Student: The target is a response regulatory domain-containing protein from unclassified Elusimicrobiota, possibly just one domain of it: MPKRDIILVEDDHLVGEIARDILTGAGYSVTWVQHPCEAVAAVKKAHPRLVITDLMMPGISGLDLCKALSADPDLKGLKIMVMSAKNFEIERRRAQMFGAAHFLPKPFTEACLLKAVKDLLHGPAAHPH

The starting design is a 77-residue minibinder: MTEMERLIAEARGLVAELRALANTPDVRRKYRRHKRRAQRILDRAESTGGSPAALSRLATFVAFSALKVSLIRRKQQ

Modelled complex:
């Protein structure tokens, strides 16, 4: 079973292509899941270090995905990043409540995406207080 | 079809054209022209008074199309 650094859950073809290309260009192994209903199964099969999900998707939402992934004891240590437009503050707070470790506003730059991923994968997810 | 709906459809067509242009020579000039077209679409949408959500979605498409151009150019260098 190949292990992946990142599973990207994004139904929009343009956004998904851009995010995948940036991440693979930086050396990460990425599986892009275009159909959100397949995301949980894909994560359980690949056991990635990070899931990046769009928040607002048809069918199963990014919030539902965060809740399902965070509740699964077999996925302990999984990091979750949520992508969403800046004007969805309530949805961002809900994603944090359901275990999202980071929020990335859309549109994002290449630098912002790579920094967020680097911080989640190579630094502490939460700073000690 | 409302003016905002027409502008959104035009912007989606423009994004689709960017994908086709990735396989053509002289990508830099063609993408600059398409980026200017995208900005004009956004300017018209703002004057139309569409909903904030519709305007935000259109602006996001424009920003991501610009990012796609830079990624394509880097791969071709």
């Amino acid at each position: 079973m190949p292990k992946r650094d990142i599973i990207l859950v994004e139904d929009d073809h343009l956004v998904g292509e851009i995010a995948r290309d940036i991440l693979t260009g930086a050396g990460y192994s990425v599986t892009w899941v275009q159909h959100p209903c397949e995301a949980v199964a894909a994560v359980k099969k690949a056991h990635p270090r990070l899931v990046i999900t769009d928040l607002m998707m048809p069918g199963i939402s990014g919030l539902d995905l965060c809740k399902a992934l965070s509740a699964d004891p077999d996925l302990k240590g999984l990091k979750i990043m949520v992508m969403s437009a800046k004007n969805f503050e309530i949805e961002r707070r809900r994603a944090q409540m359901f275990g999202a470790a980071h929020f990335l506003p859309k549109p994002f730059t290449e630098a912002c995406l790579l920094k967020a991923v680097k911080d989640l994968l190579h630094g502490p997810a939460a700073h000690p207080h | 079809m409302t003016e905002m709906e027409r502008l959104i459809a035009e912007a989606r067509g423009l994004v689709a054209e960017l994908r086709a242009l990735a396989n053509t020579p002289d990508v830099r000039r063609k993408y600059r022209r398409h980026k200017r077209r995208a900005q004009r679409i956004l300017d018209r949408a703002e004057s139309t008074g569409g909903s904030p959500a519709a305007l935000s979605r259109l602006a996001t498409f424009v920003a991501f199309s610009a990012l796609k151009v830079s990624l394509i150019r880097r791969k071709q260098q």

What is the site like?

Tutor: The target offers hydrophobic L14, V15, I18 and I22 on a helical surface, beside loop residues K106, P107 and F108. H13 and the acidic E17, D21 and E110 add polar groups. All structures and binding changes here come from a computational model that evaluates predicted interfaces, not from measurement.

On binder helix 3, A63, F64, L67 and L71 cover the hydrophobic patch, while K68 and R74 form salt bridges. From helix 1, the binder's own V15 meets target L14, and its R19 reaches target H13 and E17. This design is our first baseline.

Student: What does F64L + K68N do?

Tutor: It ranks lower. Binder F64 touches target L14, V15, I18, K106, P107 and F108, while K68 pairs with target E17 and D21. The variant loses both ring and charge, and cannot be placed reliably on the target.

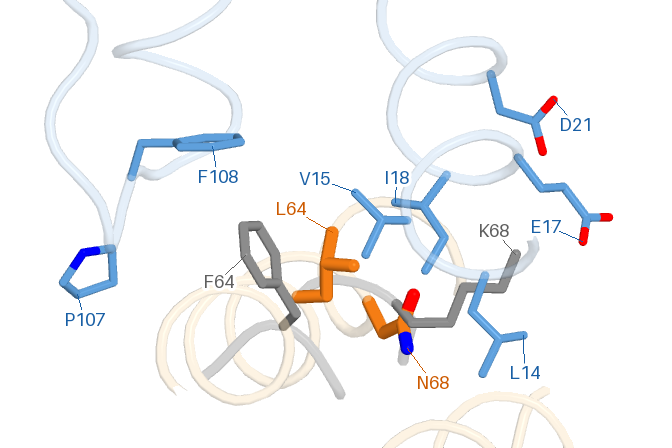
F64L + K68N near target L14, E17, I18, D21 and F108, with old side chains gray, new ones orange and target residues blue. Only one of the repeated predictions is pictured each time, with dashes for its possible hydrogen bonds; the text goes by what most predictions agree on, which may be fewer bonds.

Student: And A63K + K75F?

Tutor: Computed binding goes down. Binder A63 rests against target P107, whereas K75 has no lasting partner. Lysine may crowd the loop, but there is no dependable complex to confirm it.

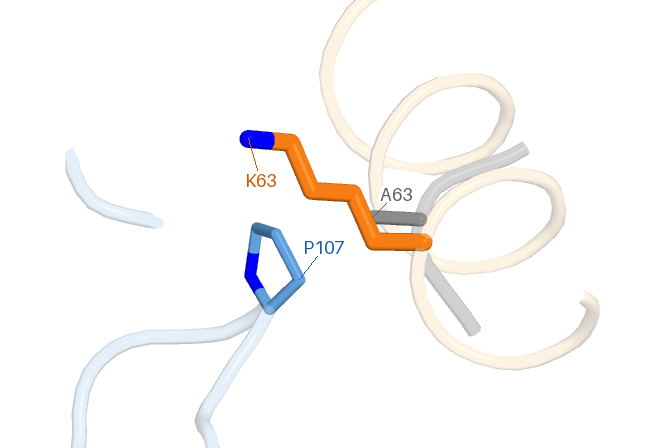
A63K beside target P107.

Student: How about F61R + L71F?

Tutor: This is a poorer predicted binder. On helix 3, F61 only grazes target D12 and L14, while L71 meets target I18 and I22. The variant's placement is uncertain, so neither mutation can be singled out.

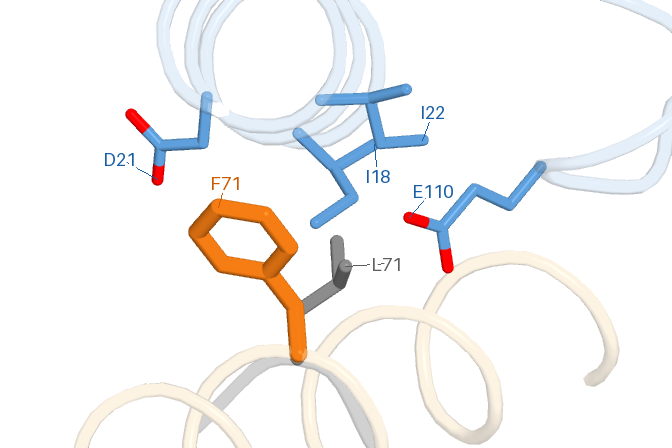
L71F near target I18, D21, I22 and E110.

Student: What about F64Y alone?

Tutor: It is expected to hurt. Tyrosine adds just a hydroxyl, yet no clear binding arrangement emerges. The largely nonpolar pocket between the target's helix and loop may lack room or a partner for that group.

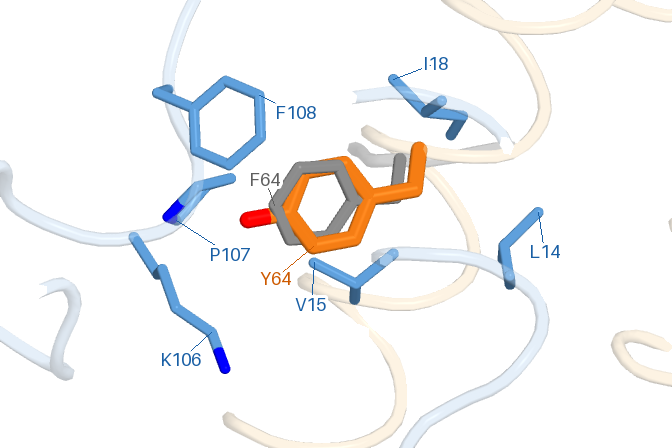
F64Y among target L14, V15, I18, K106, P107 and F108.

Student: What happens with I41F?

Tutor: It ranks far higher and becomes the baseline. Neither side chain at this helix 2 position keeps contact with the target. Elsewhere, helix 1 loses its contacts, while on helix 2, R33 meets target H13, and R37 touches target L14 and forms a salt bridge with D12. Phenylalanine may change how the binder's helices settle together, though that is an inference.

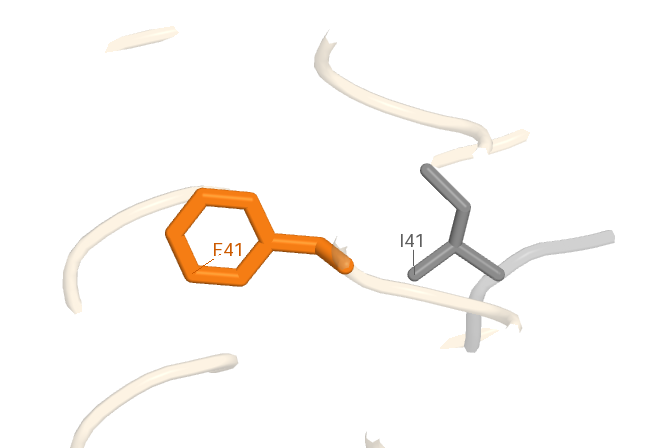
I41F, with the old binder laid onto the new pose.

Student: And R37M + F64P?

Tutor: Computed binding falls sharply. The pair removes the charge facing target D12 and the ring filling the pocket, leaving no trustworthy complex. Proline may also disrupt helix 3, since it lacks a backbone amide hydrogen.

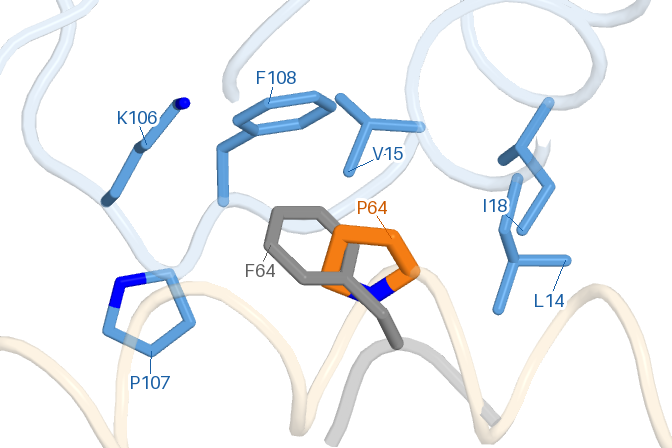
F64P near target L14, V15, I18, P107 and F108.

Student: What does Q39R do?

Tutor: It is predicted to be tolerated, ranking about level, and is not carried forward. Neither residue at this helix 2 position engages the target steadily, although binder R37 loses its packing against target L14.

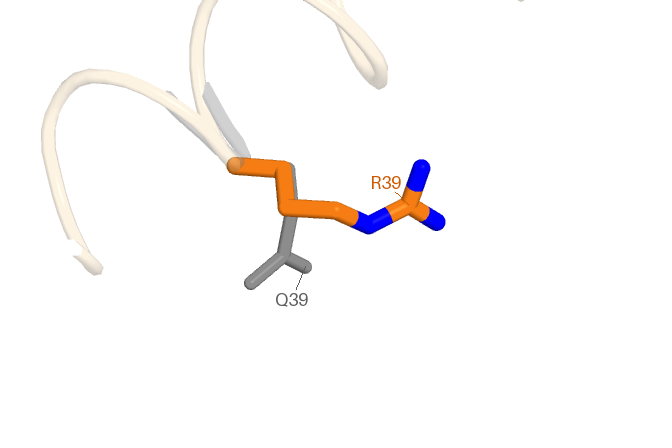
Q39R on the binder.

Student: How does L71V fare?

Tutor: It ranks lower. Valine still touches target I22, and binder L67 even gains contacts with target I22, F108 and E110, so the contacts don't explain the drop. Valine's weaker preference for helices could contribute.

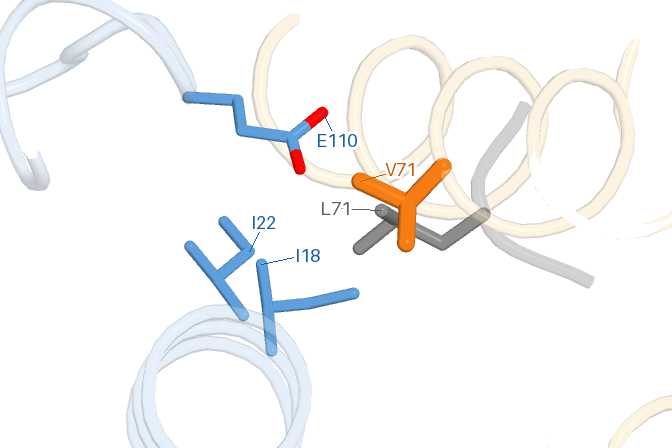
L71V near target I18, I22 and E110.

Student: And A63V + R74M?

Tutor: The pair is predicted to be very damaging. It puts a branched side chain where alanine meets target P107 and removes the charge that pairs with target E110. The variant docks too uncertainly for new contacts to be read.

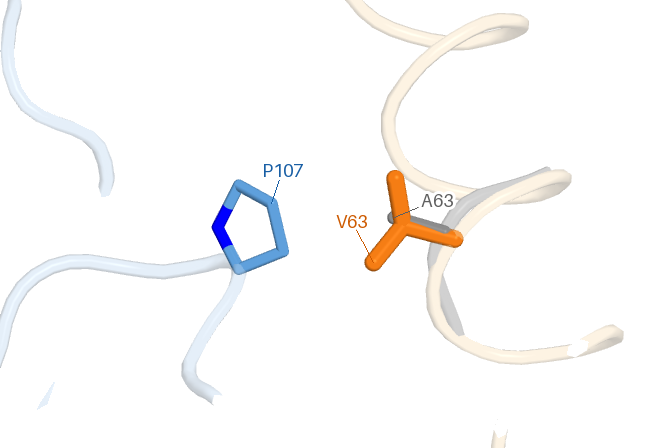
A63V beside target P107.

Student: What about A63S + K68Y?

Tutor: Computed binding goes up greatly, making this the baseline, with I41F retained. Serine keeps alanine's contact with target P107. Tyrosine, like lysine, lies against target L14 and I18, but replaces the salt bridge to E17 with packing and a hydrogen bond. Binder R33 now pairs with target E17, while R37 loses its bridge to target D12. A ring with a polar tip plausibly suits this boundary between hydrophobic and acidic surface, though the mutations arrive together.

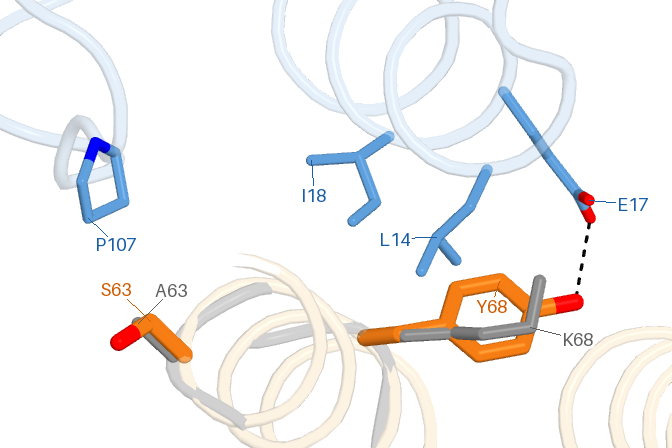
A63S + K68Y with target L14, E17, I18 and P107.

Student: What does Y68N do?

Tutor: It gives a much poorer predicted binder. Asparagine still touches target L14 and I18 but loses both interactions with E17, and binder R37 trades target L14 for D12. This single mutation shows that tyrosine matters in the baseline, probably through its reach and broad ring.

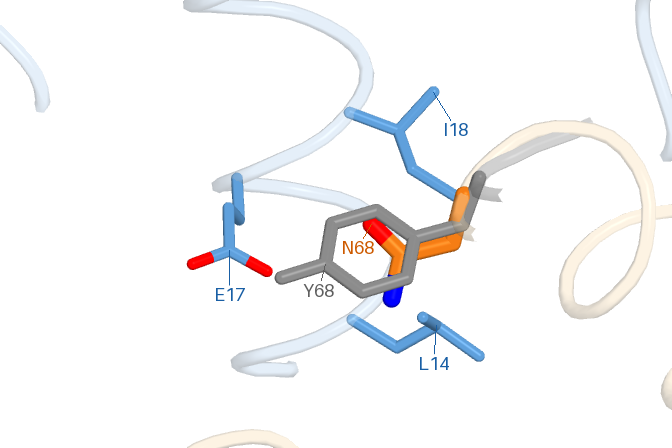
Y68N near target L14, E17 and I18.

Student: And L67Q + R74F?

Tutor: That ranks far lower. Glutamine keeps leucine's contact with target I18 and hydrogen-bonds to the backbone of F108, but phenylalanine finds nothing to replace the bridge to target E110. Binder L71 also moves from target I22 to D21. New salt bridges from binder R37 and K75 apparently cannot compensate.

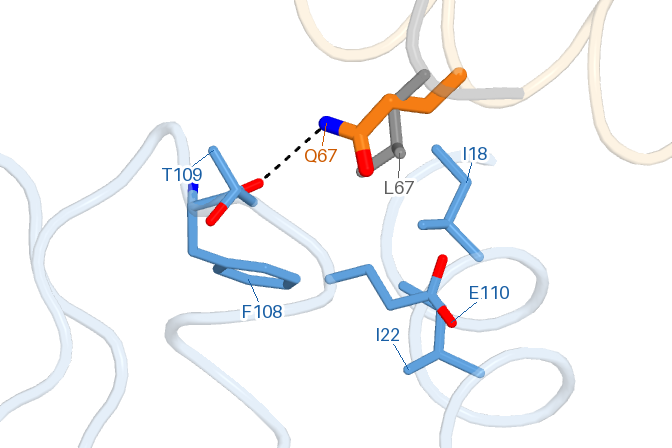
L67Q near target I18, I22, F108, T109 and E110.

Student: How about T60W + F64N?

Tutor: It is expected to hurt badly. On helix 3, position 60 leaves target P107 for D12 and V15. Asparagine at 64 retains only target L14 and I18, so the pocket is probably underfilled, though tryptophan may share the blame.

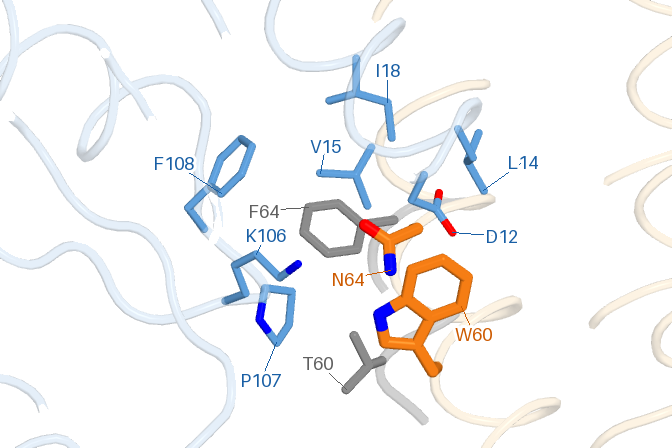
T60W + F64N near target D12, L14, V15, I18 and P107.

Student: What happens with R37K + L67Y?

Tutor: Computed binding drops steeply. Arginine reaches target H13, L14 and E17, whereas lysine only pairs with target D12, despite having the same charge. Tyrosine touches target I22 as well as I18, but binder L71 loses target I22 and R74 loses target E110, suggesting that the ring crowds its neighbours.

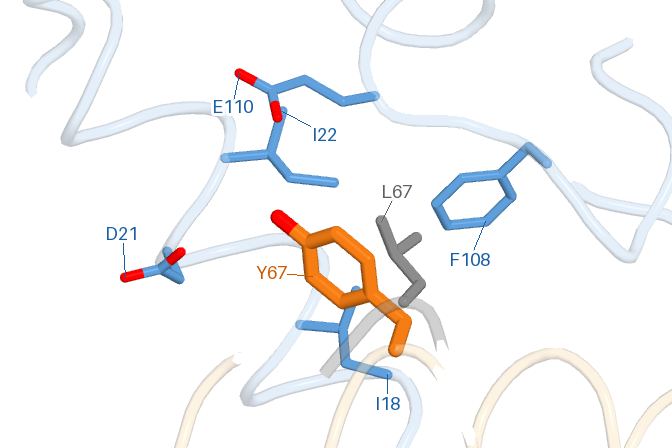
L67Y near target I18, D21, I22, F108 and E110.

Student: And S63T + F64V?

Tutor: This variant is a far poorer predicted binder. Threonine keeps target P107 and adds packing and a backbone hydrogen bond at F108, but valine reaches only target V15 and I18. The binder shifts, gaining contacts elsewhere while its Y68 loses target L14 and E17. Losing the ring at 64 may let it slide.

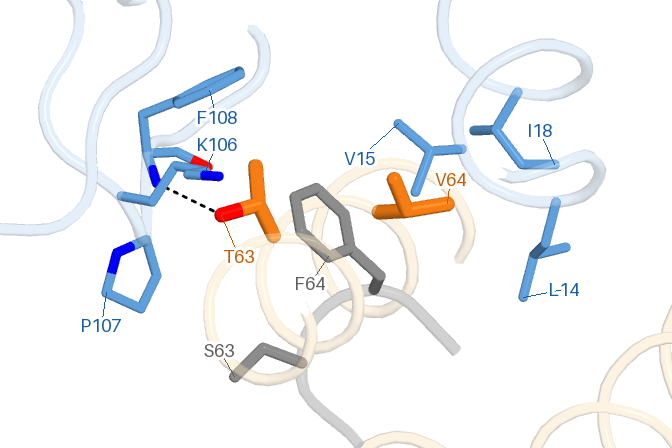
S63T + F64V near target V15, I18, P107 and F108.

Student: What about F61M + L71R?

Tutor: It is predicted to be strongly damaging. Methionine loses phenylalanine's contact with target L14. Arginine keeps target I22 and bridges to D21 and E110, and the binder shifts position. Exposed salt bridges compete with water and may not repay the disturbed packing.

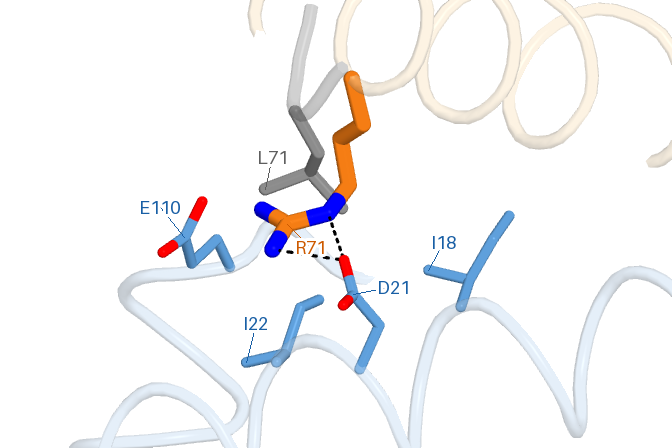
L71R near target I18, D21, I22 and E110.

Student: How does R74A fare?

Tutor: Computed binding is essentially unchanged, and the baseline stays. Alanine gives up the salt bridge to target E110, which therefore seems dispensable. Its loss alone probably doesn't explain the earlier paired mutations involving binder R74.

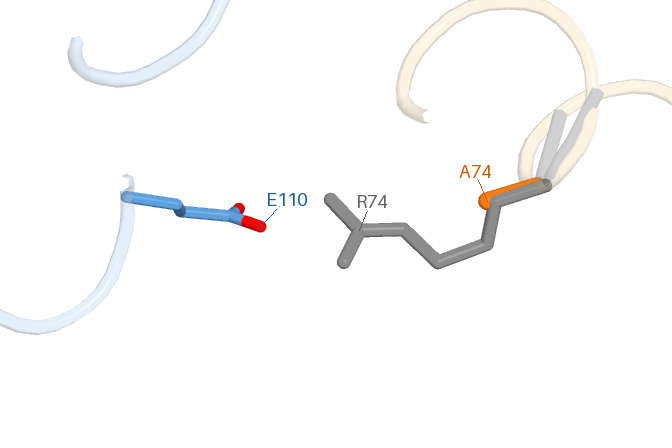
R74A beside target E110.

Student: Which design is best overall?

Tutor: The one carrying I41F + A63S + K68Y, which ranks far above the start and has a confidently predicted interface: MTEMERLIAEARGLVAELRALANTPDVRRKYRRHKRRAQRFLDRAESTGGSPAALSRLATFVSFSALYVSLIRRKQQ

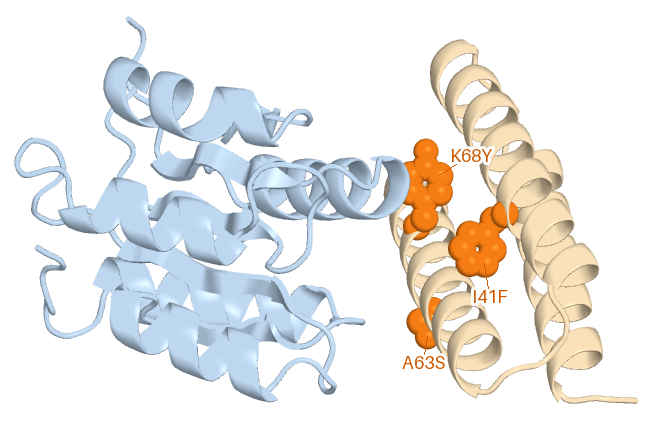
The final complex, with the target pale blue, the binder pale orange and side chains that differ from the start as orange spheres.

Student: So what does this target want from a binder?

Tutor: The predictions favor a helix covering its hydrophobic patch, with phenylalanine at binder position 64 spanning the target's helix and loop, and tyrosine at 68 covering target L14 and I18 while hydrogen-bonding to E17. They favor leucine at 71 against target I22. Leucine at 67, phenylalanine at 61 and a small residue at 63 also appear suitable, though that evidence comes only from paired mutations. On binder helix 2, F41 seems to help indirectly, while R33 and R37 engage target H13 and E17. Binder positions 39 and 74 tolerate the single mutations tried.

The predictions argue against replacing binder F64, even with tyrosine, shortening Y68 or L71, or trading hydrophobic packing for extra polar contacts.